# Designing a minibinder against an MmcQ/YjbR family protein

The surface this binder covers is mostly helical, with acidic side chains set around a small patch of alanine, leucine and aromatic residues. It belongs to the target, an MmcQ/YjbR family DNA-binding protein from Actinomycetes. All structures here are models, so every effect on binding is predicted rather than measured.

Target sequence: MAERPEVPAALLRRIRTVIDRFPECIEQDAWIGVCWRIRQQTVAHVFGGEDQLFRITFRAEPDEVAAFEHLGPPYFKTDWGSNVVGLVLDRETDWRELRELLTDSYCIQAPMKLAGRLRRPS

Starting binder, 82 residues: VEELAARLLRGGGRISLRSFRRLLRLYRRIMEQGAPPDPSPADRAFYRFAADLVAAYERRFPLDREERREAEEIIAWFRRHA

This is the structural model for those sequences.
């Protein structure tokens, strides 16, 4: 049975460049990997797989969940909830798009007041 | 998929322009993968859902000319394969 690798510090640092801007979002160690939560709602969860690849999960609107599920790899639908989508990270990962996905995940999970602060450009 | 589509279309105002543009990119990637030679009923339902959803959102957003051209191409492809 292959062990799941620990999430590399460089990967965490890269994800933090996106998430540190999210109001009141906190980083927590999970039983595998690292998650980020707003008011106890999970925004993102990064962890290693038995295939030695890393993946990040996020919340998505129903229309995007359907699109990701049909598109397939590197995206996958999780069994963790109706709106939880995963992305297998590799050197082809579009970090601009991932930033958008994580931002939208936060906006889905956060109270409307906090989400509104991100949706309004200043 | 049909039930999801109906609910999303009734829900109408929830998707942002940024999210719609991302949805167009995802649908383009699906188009580039190509349709299977013998699409299942589930595949055809998804293609119909995608076309209807883009058509509905296209009318709601102030898209520029290039974006409208892309949306129309996507709608046509998905309808052809539905």
């Amino acid at each position: 049975m292959a062990e799941r690798p620990e999430v590399p510090a460089a990967l965490l640092r890269r994800i933090r460049t996106v998430i540190d801007r999210f109001p009141e979002c906190i980083e927590q160690d999970a039983w595998i990997g690292v998650c980020w939560r707003i008011r106890q709602q999970t925004v993102a969860h990064v962890f290693g797989g038995e295939d030695q690849l890393f993946r990040i999960t996020f919340r998505a609107e129903p229309d995007e969940v359907a699109a990701f599920e049909h598109l397939g790899p590197p995206y996958f639908k999780t069994d963790w909830g109706s709106n939880v989508v995963g992305l297998v990270l590799d050197r082809e990962t579009d970090w601009r798009e991932l930033r958008e996905l994580l931002t939208d995940s936060y906006c889905i999970q956060a109270p409307m007041k906090l989400a509104g602060r991100l949706r309004r450009p200043s | 998929v049909e039930e999801l589509a109906a609910r999303l279309l009734r829900g109408g105002g929830r998707i942002s322009l940024r999210s719609f543009r991302r949805l167009l990119r995802l649908y383009r990637r699906i188009m580039e993968q190509g349709a299977p030679p013998d699409p299942s009923p589930a595949d055809r339902a998804f293609y119909r859902f995608a076309a209807d959803l883009v058509a509905a959102y296209e009318r709601r957003f102030p898209l520029d000319r290039e974006e409208r051209r892309e949306a129309e191409e996507i709608i046509a492809w998905f309808r052809r394969h539905a």

The binder's second helix provides most of the initial interface, while its third lies along target D63, A66, A67 and H70. Every mutation is in the binder. Each candidate is built from and compared with the running best, initially the starting design, and its mutations carry forward only if it takes that place.

## 1. What do R18T, R29M, I30Y and F46S do together?

They are predicted to impair binding severely. Binder R18 and R29 had formed salt bridges with target D104 and E97, while I30 and F46 lay against target A67 and H70. The candidate cannot be placed reliably, so its contacts are unknown and no single mutation can be blamed.

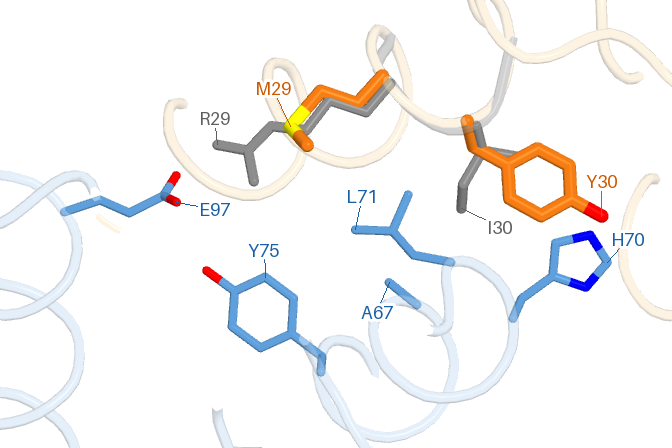
I30Y and R29M overlaid on the earlier pose near target A67, H70, L71 and E97, with old side chains gray, new ones orange and target residues blue. Here and below, any dashes link polar atoms that lie close in one sampled model; the text follows the consensus of the predictions, so the two can differ.

## 2. How does the binder fare with L8Y, R22E, Q33E and D43T?

Affinity is expected to be greatly reduced, and the model settles on no trustworthy arrangement. Binder R22 had paired with target E64, E100 and D104, where glutamate would plausibly be repelled. The candidate also replaces Q33, which hydrogen-bonded to the target L71 backbone, and D43, which met target H70. L8 had no lasting contact.

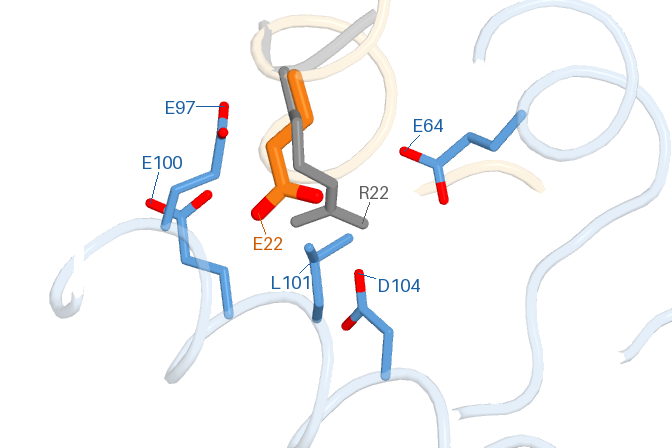
R22E overlaid on the earlier pose, with target E64, E100 and D104.

## 3. What follows from R22H and F46K?

This pair is predicted to weaken binding. Binder H22 touches target F68 but loses arginine's salt bridges, probably because histidine is shorter and mostly uncharged. K46 keeps target H70 while giving up A66 and A67. A new hydrogen bond from binder Y57 to target D63 apparently does not compensate.

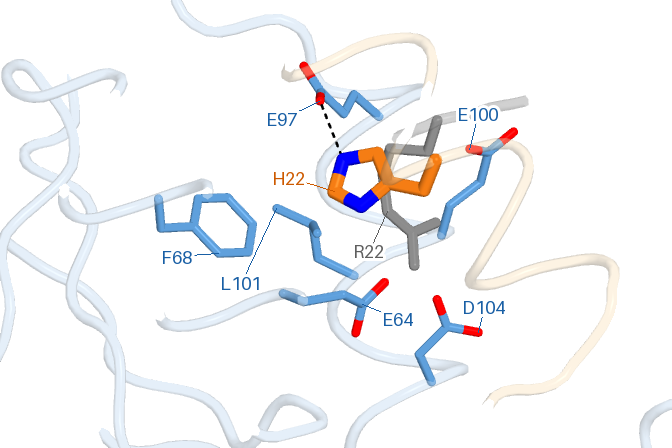
R22H with target E64, F68, E100 and D104.

## 4. What is the effect of R18V, R22M, F46R and L53M?

The set is predicted to be highly damaging. Neither valine nor methionine can replace the salt bridges of binder R18 and R22. Position 46 gains a charge where it faced target A66 and A67, and position 53 had touched target D63. Without a dependable pose, these remain possible causes only.

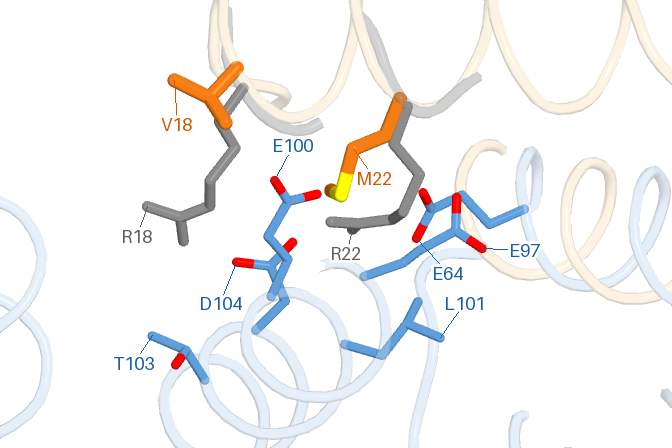
R22M and R18V overlaid on the earlier pose, with target E64, E100 and D104.

## 5. What does S19R do alone?

It is predicted to improve binding, and this candidate becomes the running best. In the second helix, serine only grazed target E64 and D104. Arginine reaches target E61 and forms salt bridges with D63 and E64. Its length and positive charge seem to suit these acids, even though binder Y47 and L53 lose contact with target H70 and D63, respectively.

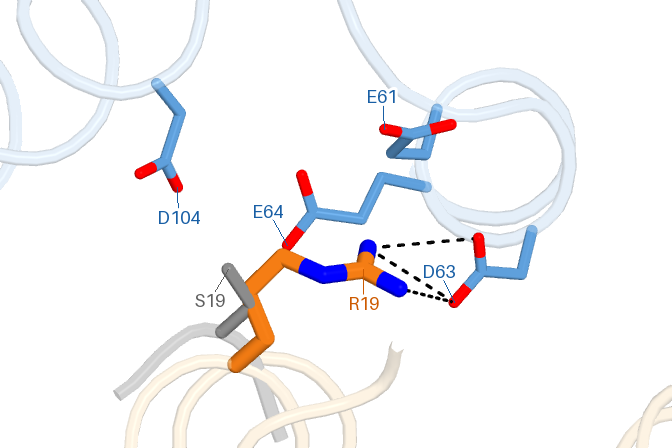
S19R with target E61, D63, E64 and D104.

## 6. Where do I30V and F49Y lead?

Together they are predicted to diminish binding. The smaller binder V30 retains target H70 and L71 but no longer reaches A67, which may leave the packing looser. Y49 meets target D63 just as phenylalanine did. Elsewhere, binder Y47 gains a hydrogen bond to target H70, and R19 loses its salt bridge with target E64.

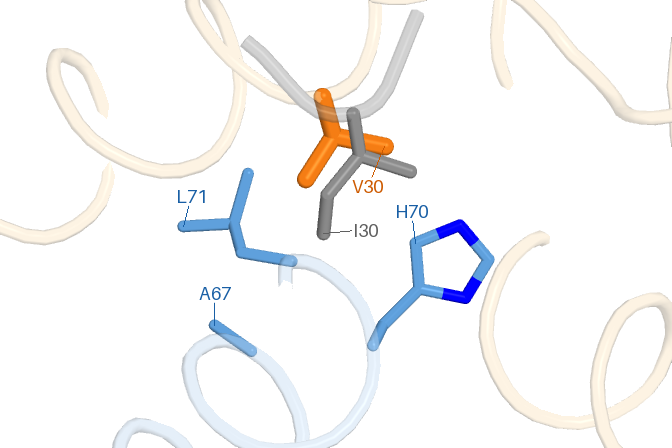
I30V with target A67, H70 and L71.

## 7. What happens with R18Q, L23R, L26V and D43Q?

The combination is expected to enhance affinity, and all four mutations enter the running best. Binder L23 had merely rested against target D63 and E64, whereas R23 forms salt bridges with both. Q18 touches target E100, giving up a salt bridge with D104 but also ending a close approach to the like-charged target R119. V26 keeps target F68 and loses A67, and Q43 drops a hydrogen bond to target H70.

Binder R19 shifts from target E61, D63 and E64 to D104, while binder R7 pairs with target E61. Better charge matching is a plausible explanation, though this candidate isolates no mutation.

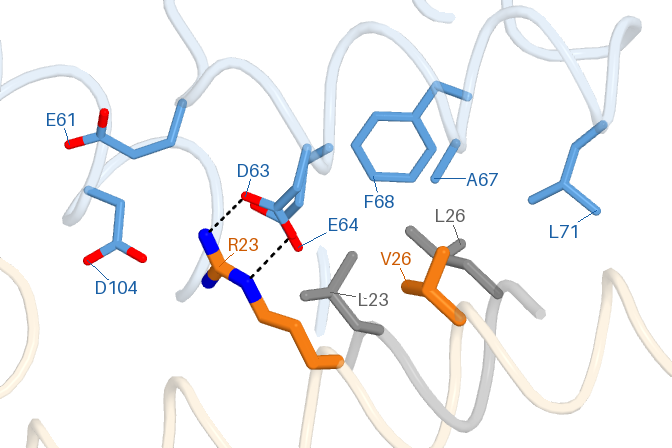
L23R and L26V with target D63, E64, A67 and F68.

## 8. How do R23N and F46I affect the interface?

They are predicted to weaken binding sharply. Short, neutral binder N23 hardly reaches target D63 and E64, so the salt bridges disappear. I46 keeps target A66 but loses A67 and H70, perhaps because branching near the backbone fits poorly here. Either change could contribute.

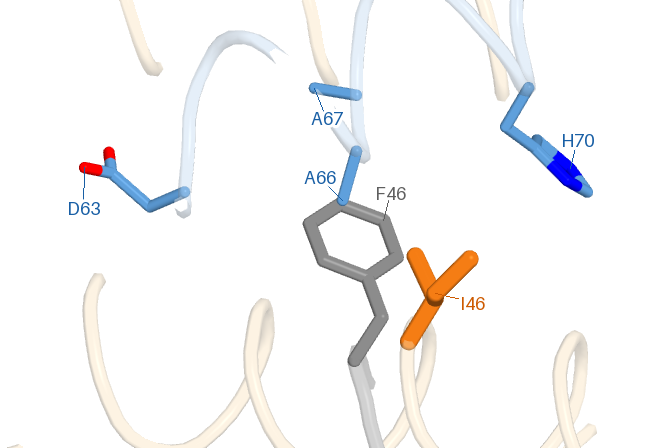
F46I with target D63, A66, A67 and H70.

## 9. What comes of Q18R and R29E?

The pair is predicted to impair binding. Restored binder R18 touches target E100 much as glutamine did. E29 loses arginine's salt bridge with target E97 and most of its contact with L71. Putting a negative charge near E97 is the likelier cause, although binder R7 also loses its pairing with target E61.

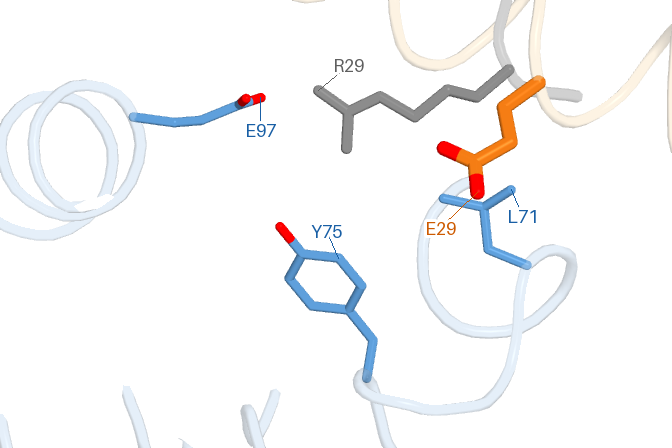
R29E with target L71, Y75 and E97.

## 10. What about R7N, R14M, Y27H and F46H?

This candidate is expected to reduce affinity. Binder N7 loses the salt bridge with target E61, and M14, in a loop, leaves target P121. H27 gives up tyrosine's hydrogen bond to target D63 and scarcely meets A67, while H46 only brushes target H70. The losses are too scattered to single one out.

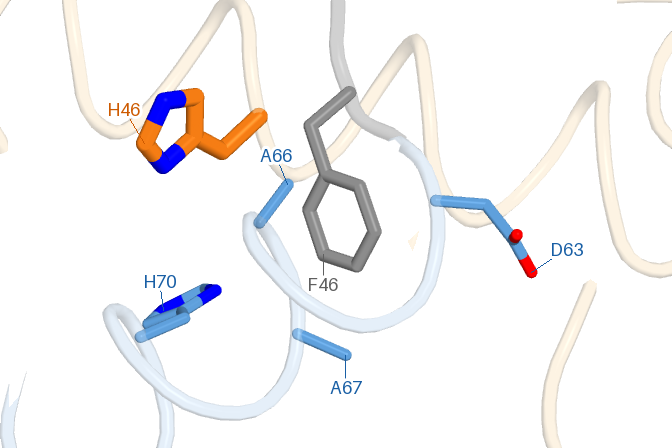
F46H with target D63, A66, A67 and H70.

## 11. What does R29H do by itself?

It is predicted to diminish binding. Binder R29 lay along target L71 and formed a salt bridge with E97; histidine skims L71 and loses the bridge. The position appears to need arginine's combination of reach and charge. Binder L4 and R7 also lose their target contacts at E61, farther away.

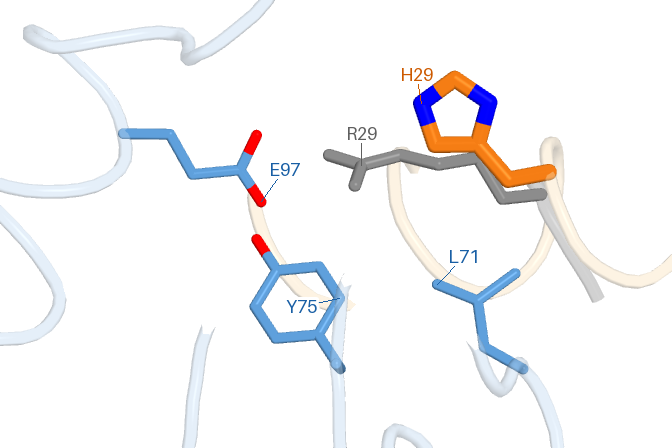
R29H with target L71, Y75 and E97.

## 12. How does the design respond to V26A and F49Q?

These mutations are predicted to be very damaging. Binder A26 no longer holds contact with target F68, nor Q49 with target D63. Binder Y27 and Q33 also lose hydrogen bonds to target D63 and H70. Removing nonpolar bulk from both helices may unsettle the wider interface.

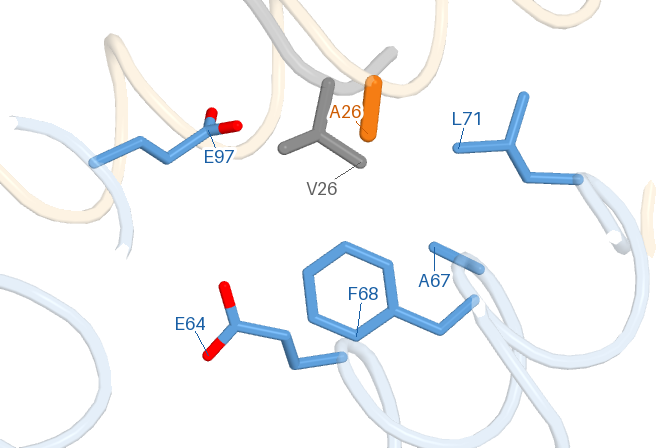
V26A with target A67, F68 and L71.

## 13. What do V1M and F46L bring?

They are predicted to boost binding, and both join the running best. At the binder's N-terminus, methionine reaches target P62 and D63, where valine had no lasting contact. L46 preserves phenylalanine's contacts with target A66, A67 and H70, so an aromatic ring seems unnecessary. Binder Q43 gains target H70, while Y27 loses target A67 and L53 loses target D63. The credit cannot be divided between the mutations.

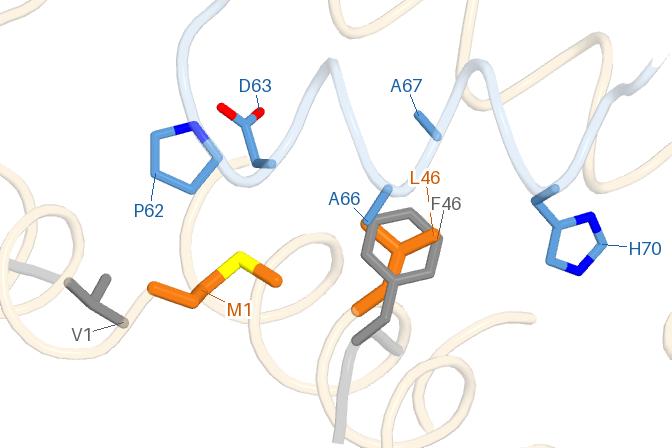
F46L and V1M with target P62, D63, A66, A67 and H70.

## 14. What happens when R23L is made alone?

The reversion is predicted to impair binding greatly. Binder L23 still touches target E64 but cannot form salt bridges with it or D63. Binder M1 also loses target P62 and D63. This isolated change suggests that R23 matters a great deal in the present design and probably contributed to the gain in candidate 7.

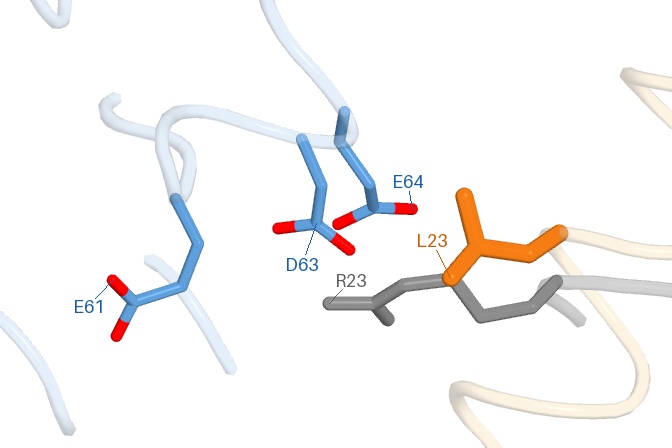
R23L with target E61, D63 and E64.

## 15. What results from R29H with Q43K?

Binding is predicted to weaken. Binder H29 again loses the salt bridge with target E97 and makes little contact with L71. K43 meets target H70 as glutamine did, adding no new partner. The result resembles that of R29H alone, so lysine shows no sign of compensating.

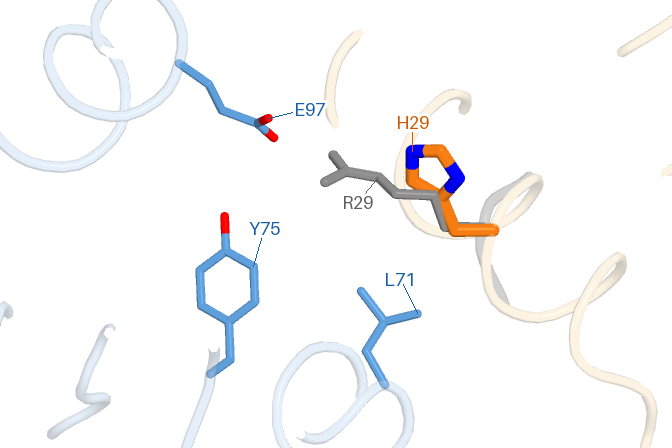
R29H with target L71, Y75 and E97.

## 16. What do I15M, R22E, I30A and L46N do as a group?

They are expected to reduce affinity drastically, and no reliable complex emerges. Binder E22 would bring negative charge to target E64, E100 and D104. A30 is smaller and N46 more polar than the residues that covered target A67 and H70. Binder I15, in a loop, had no consistent contact. Repulsion and poorer packing are both plausible.

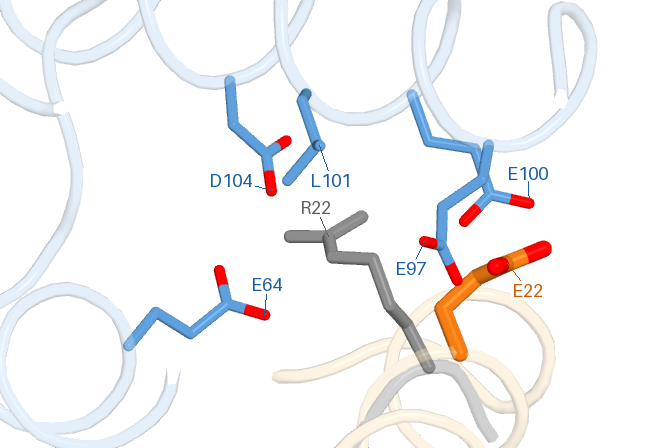
R22E overlaid on the earlier pose, with target E64, E100 and D104.

## 17. What is the effect of R23Q?

It is predicted to diminish binding, though less than R23L. Binder Q23 hydrogen-bonds to target D63 and touches E64, but forms no salt bridges. Binder R19 moves over to pair with those acids, abandoning target D104. These replacements may soften the loss, yet arginine remains the most favorable residue tried at position 23.

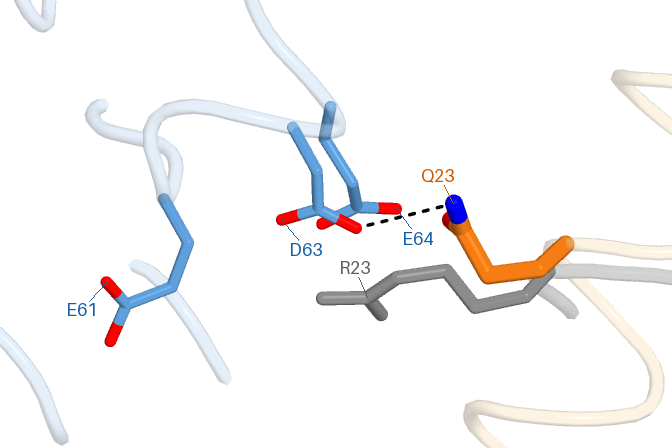
R23Q with target E61, D63 and E64.

## The final design

Candidate 13 is the overall best, carrying V1M, R18Q, S19R, L23R, L26V, D43Q and F46L. It is predicted to bind far better than the starting design, and its interface is modeled with confidence.

Final sequence: MEELAARLLRGGGRISLQRFRRRLRVYRRIMEQGAPPDPSPAQRALYRFAADLVAAYERRFPLDREERREAEEIIAWFRRHA

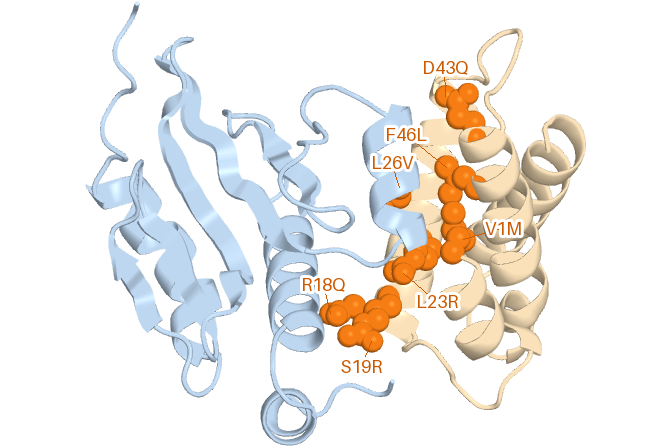
The whole final complex, with the target pale blue, the binder pale orange and side chains that differ from the start shown as orange spheres.

## What this target wants from a binder

The predictions favor long, positive side chains along the binder's second helix: R19 at target D104, R22 among E64, E100 and D104, R23 at D63 and E64, and R29 at E97. Single mutations support positions 19, 23 and 29, while the case for 22 rests on combined changes. Binder R25 also pairs with target E97 and E100 but is never varied. Arginine is not needed everywhere, since glutamine serves at binder position 18, near target R119.

Beside these charges, the models favor nonpolar packing: binder V26 against target F68, I30 against A67, H70 and L71, and leucine or phenylalanine at 46 against A66, A67 and H70. Binder M1, R7, Y27 and F49 extend the interface along target E61 to D63.

The predictions argue against acidic residues at binder positions 22 and 29 and against neutral replacements at 22, 23 and 29. More tentatively, because these mutations come in groups, they disfavor alanine at 26, smaller side chains at 30, and polar or charged ones at 46.